The target is adenosylmethionine decarboxylase, an enzyme of polyamine synthesis, from the PVC group of bacteria. Its site combines two helical stretches with neighbouring loops, and the binder is a nanobody, numbered sequentially rather than by an antibody scheme. All structures and binding effects here are computed, not measured.

Target sequence: MKKLLCTLLFISLCSGGLFATDHEEEYQFYGRHFIASYYDCDHAALTDLKQLEDAMNRAVAVCGAQNLKSSKYIFEPDALTMVILLSESHASIHTYPEKNACFVDLFTCGTNCSSEAFDKVLRDYLKPQKVSADLIERQ

Starting nanobody, the first baseline: QVQLQESGGGLVQAGGSLRLSCAASGSDSKFFAAGWYRQAPGKQRELVAVIFDDDIYQADSVKGRFTISRDNAKNTVYLQMDSLRPEDTAVYYCNAVPEEDFTPLYWGQGTQVTVSS

Problem: The binder's CDR2 residue Phe52 rests on target Val62 and Val121, and its Tyr57 on target Ser114 and Glu116. How does the F52P, Y57W design bind compared with the baseline?

Solution: More weakly, the prediction says. No reliable pose emerges. Proline may distort the loop or tryptophan may crowd the site; the pair does not separate these possibilities.

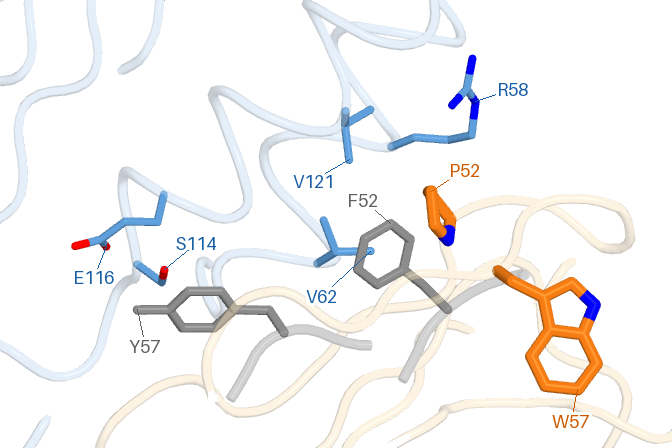
F52P and Y57W near target Arg58, Val62, Ser114, Glu116 and Val121, with old side chains gray, new ones orange and target residues blue. Each close-up shows one of several predicted models, with close polar atoms joined by dashes; the text follows the consensus of the predictions, so the two can differ.

Problem: In the binder's CDR1, Phe32 lies against target Arg58 and Val62. Does F32L bring stronger binding?

Solution: No, predicted binding weakens, and the binder's placement becomes uncertain. The smaller leucine may cover this patch less well.

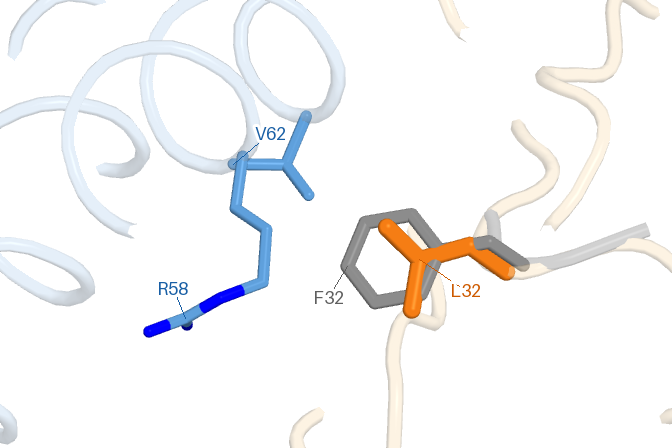
F32L, overlaid on the earlier pose, with target Arg58 and Val62.

Problem: Binder Phe32 shares target Arg58 with Phe102 of CDR3. Is binding lower or higher after F32P with F102W?

Solution: Lower, as modelled, with no dependable pose. Either mutation could disturb the packing around that arginine.

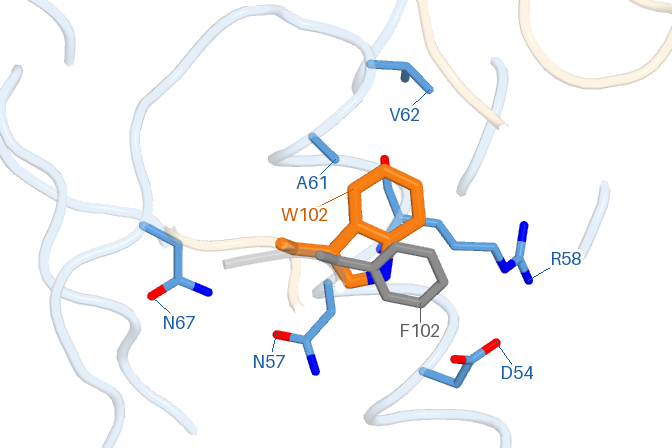
F102W, overlaid on the earlier pose, near target Asn57, Arg58 and Ala61.

Problem: Binder Phe32 meets target Arg58 and Val62, while CDR3's Leu105 leans on target Gln66. Tighter or looser after F32L with L105R?

Solution: Tighter, by prediction, and this design becomes the baseline. Leu32 keeps both partners, while Arg105 hydrogen-bonds to the backbone of target Ala61 and Ala65 and lies against Gly64. The pose shifts, and binder framework residues Tyr37 and Leu47 gain hydrogen bonds to the backbone of target Asn112 and Thr111, respectively. Since F32L alone does worse, arginine likely makes the difference, its donor groups suiting carbonyls exposed where a helix ends.

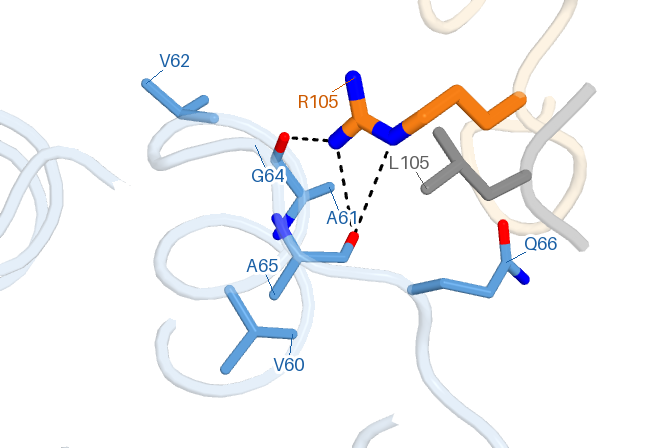
L105R with target Ala61, Gly64, Ala65 and Gln66.

Problem: Binder Phe52 contacts target Val62 and Val121. How does the F52W design compare with the baseline?

Solution: It is predicted to bind far more tightly and becomes the baseline. In an adjusted pose, Trp52 keeps both valines and adds target Ala117 and Lys120, although binder Val97 leaves target Ala61. The larger ring probably fills the hydrophobic surface between the helices more completely.

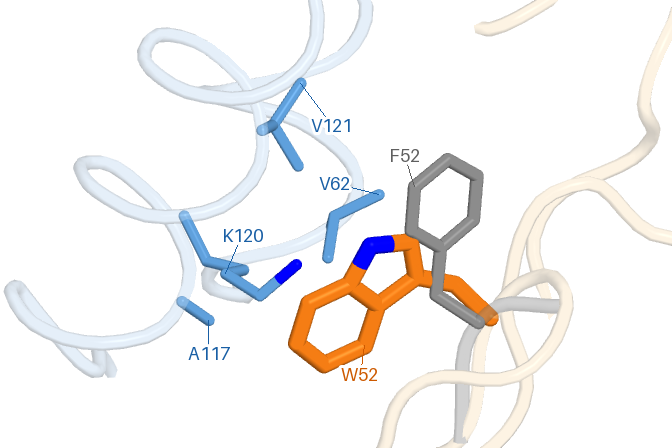
F52W with target Val62, Ala117, Lys120 and Val121, the old binder overlaid on the new pose.

Problem: Binder Phe102 now touches target Asn57 and Arg58, and binder Arg105 bonds to the backbone of target Ala61 and Ala65. Does F102W with R105P strengthen binding?

Solution: No, computed binding weakens sharply, and no convincing pose remains. Proline cannot donate arginine's hydrogen bonds, though the bulkier tryptophan may share the blame.

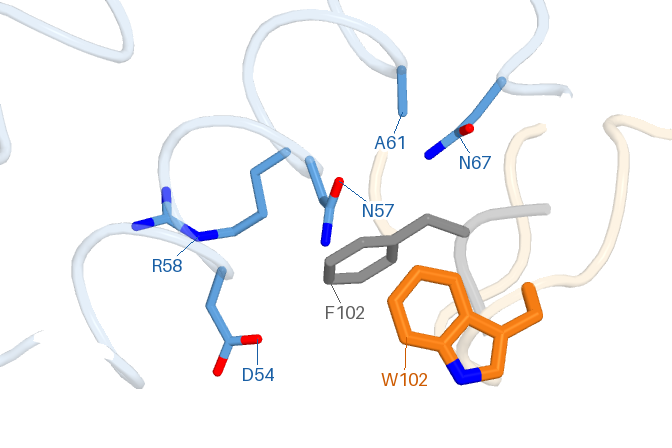
F102W, overlaid on the earlier pose, near target Asn57, Arg58 and Ala61.

Problem: Binder Tyr57 covers target Ser114 and Glu116, and binder Arg105 grips the backbone at target Ala61 and Ala65. Is binding lower or higher after Y57R with R105K?

Solution: Much lower, in the model. Arg57 bonds to the backbone of target Val62 and Cys63, while Lys105 keeps the bond to Ala65 but not Ala61. The binder moves, pulling its Leu32 and Ala33 off target Val62. The new bonds seemingly do not repay the disruption, which either mutation could cause.

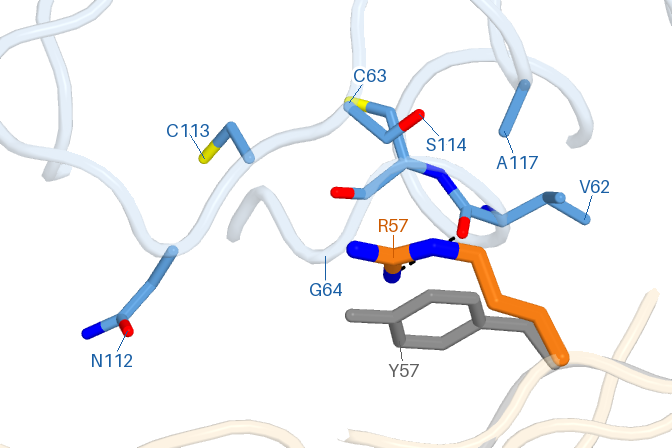
Y57R with target Val62, Cys63 and Ser114, the old binder overlaid on the new pose.

Problem: Binder Trp52 spans target Val62, Ala117, Lys120 and Val121, and binder Tyr57 meets target Ser114 and Glu116. Tighter or looser after W52R with Y57E?

Solution: Far looser, by prediction, without a trustworthy pose. Both charges look ill placed: arginine on a hydrophobic patch, glutamate beside target Glu116.

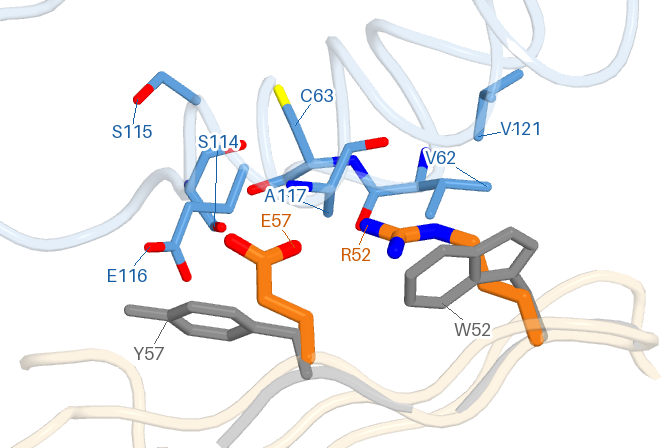
W52R and Y57E, overlaid on the earlier pose, near target Val62, Glu116 and Val121.

Problem: Binder Tyr57 sits on target Ser114 and Glu116, and binder Phe102 on target Asn57 and Arg58. How does the Y57N, F102E design compare?

Solution: It is expected to bind more weakly than the baseline. The binder's Asn57 hydrogen-bonds to both of tyrosine's partners, but Glu102 finds no lasting contact and the pose shifts. Losing the phenyl ring may outweigh the new bonds, though neither mutation is tested alone.

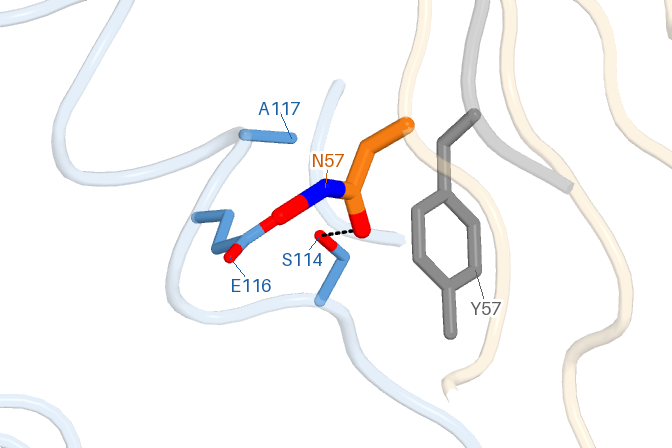
Y57N with target Ser114, Glu116 and Ala117.

Problem: Ile56 in the binder's CDR2 has no stable contact with the target. Does I56T bring stronger binding?

Solution: No; predicted binding roughly matches the baseline, which stays. Threonine also makes no lasting contact, which probably explains the indifference.

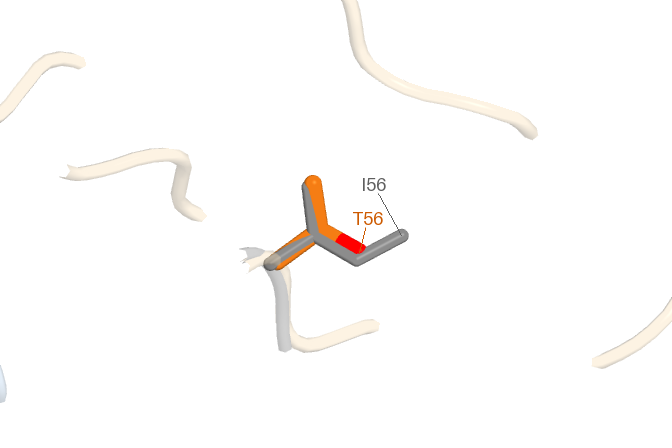
I56T, with no target residue close enough to draw.

Problem: Binder Tyr57 lies over target Ser114 and Glu116. Is binding lower or higher after Y57L?

Solution: Lower, as computed. Leu57 touches target Glu116 and Ala117 but leaves Ser114, and binder Val97 regains target Ala61. These contacts do not clearly explain the decline.

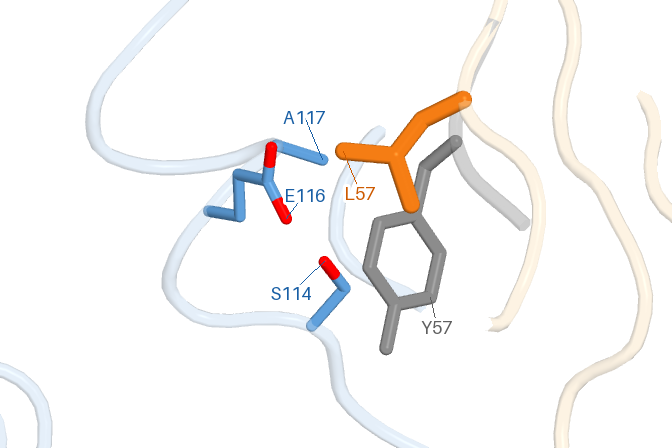
Y57L with target Ser114, Glu116 and Ala117.

Problem: Binder Trp52 covers the patch around target Val62 and Val121, and binder Asp55 forms a salt bridge with target Lys120, near the like-charged Asp124. Tighter or looser after W52L with D55E?

Solution: Much looser, the model suggests, and no pose is credible. Glutamate keeps the charge, so the lost ring is the likelier cause, though it is not isolated.

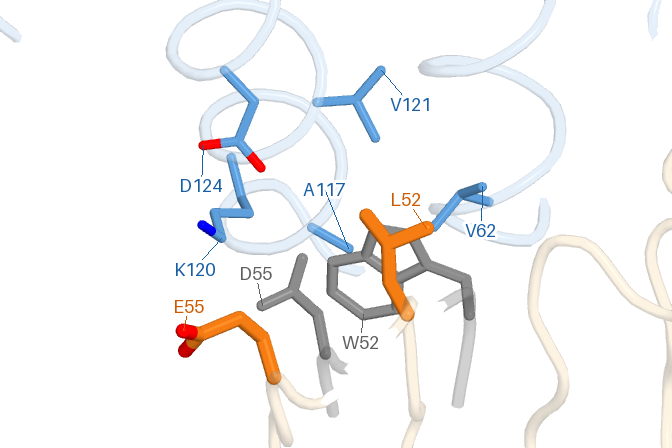
W52L and D55E with target Val62, Ala117, Lys120, Val121 and Asp124.

Problem: Binder Ile56 has no steady partner, and binder Tyr57 rests on target Ser114 and Glu116. How does the I56T, Y57A design compare?

Solution: It is predicted to bind more tightly and becomes the baseline. Ala57 sits against target Glu116, Thr56 just grazes it, and the binder's framework Lys63 gains a salt bridge to it. I56T alone is neutral, which points to alanine or the combination. A very small side chain may open room for lysine in a way leucine and asparagine do not.

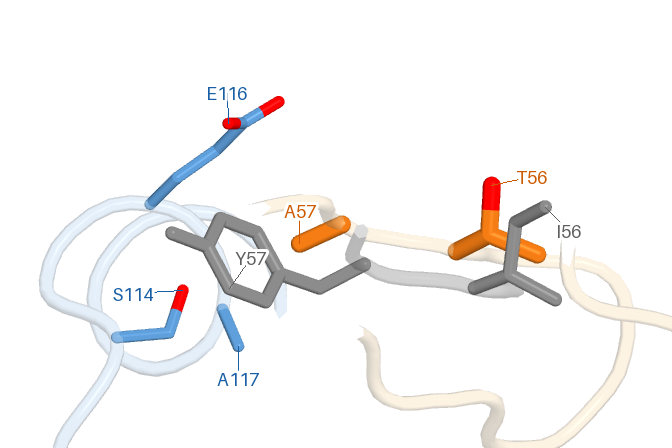
Y57A and I56T with target Ser114, Glu116 and Ala117.

Problem: Asp28 in the binder's CDR1 makes no sustained target contact. Does D28T strengthen binding?

Solution: No; modelled binding is about the same, and the baseline stands. Thr28 also stays clear of the target, and a new hydrogen bond from binder Gln39 to target Glu25 brings no evident benefit.

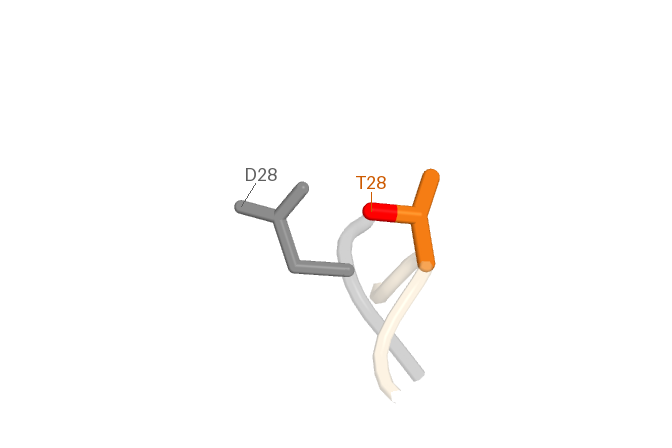
D28T, with no target residue close enough to draw.

Problem: Binder Asp55 pairs with target Lys120 near Asp124, and binder Thr103 brushes target Gln66 and Asn67. Is binding lower or higher after D55W with T103D?

Solution: Lower, by prediction. Trp55 lies on target Glu116, Ala117 and Lys120 without the salt bridge, and Asp103 only skims Gln66. As the pose shifts, binder Arg105 loses target Ala61 and Gly64. Added packing apparently fails to replace these interactions, though either mutation may contribute.

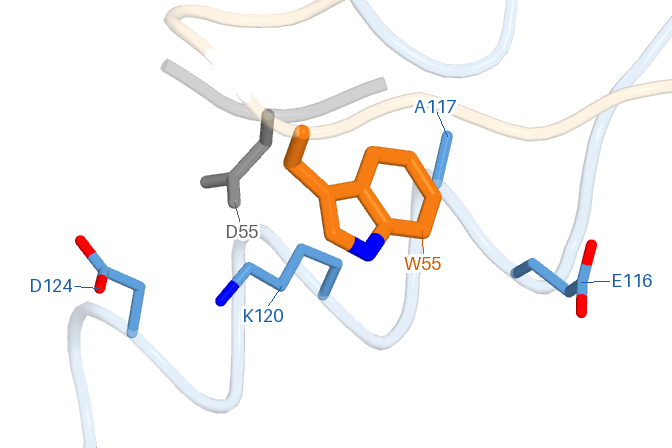
D55W with target Glu116, Ala117, Lys120 and Asp124.

The best design carries F32L, F52W, I56T, Y57A and L105R. It is predicted to bind far better than the starting nanobody, with a confidently modelled interface.

Final sequence: QVQLQESGGGLVQAGGSLRLSCAASGSDSKFLAAGWYRQAPGKQRELVAVIWDDDTAQADSVKGRFTISRDNAKNTVYLQMDSLRPEDTAVYYCNAVPEEDFTPRYWGQGTQVTVSS

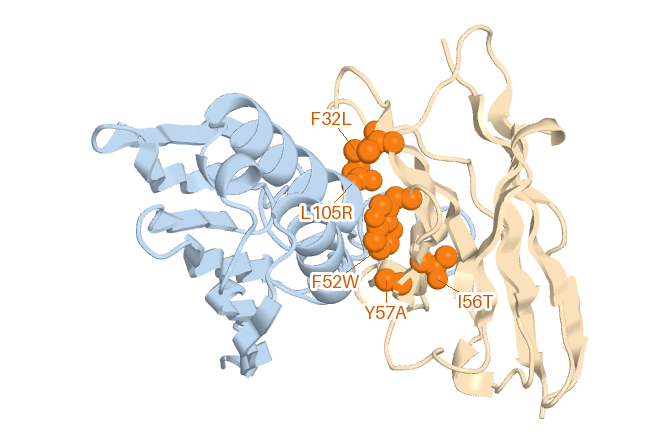
The final complex, target pale blue and binder pale orange, with side chains that differ from the start as orange spheres.

The predictions favor tryptophan at binder position 52, across target Val62, Ala117, Lys120 and Val121, and arginine at 105, bonding to the backbone at target Ala61. Binder Leu32 and Phe102 supply hydrophobic packing around target Arg58, though leucine is favored only in company with Arg105. Alanine at 57, alongside Thr56, accompanies a salt bridge from binder Lys63 to target Glu116, while binder Asp55 pairs with target Lys120. Framework Tyr37 and Leu47 hold the target loop around Asn112.

The predictions discourage leucine at binder position 57 and, on the less direct evidence of paired mutations, prolines at contact positions, a smaller or charged residue at 52, a charge at 57, and replacing Asp55, Phe102 or Arg105.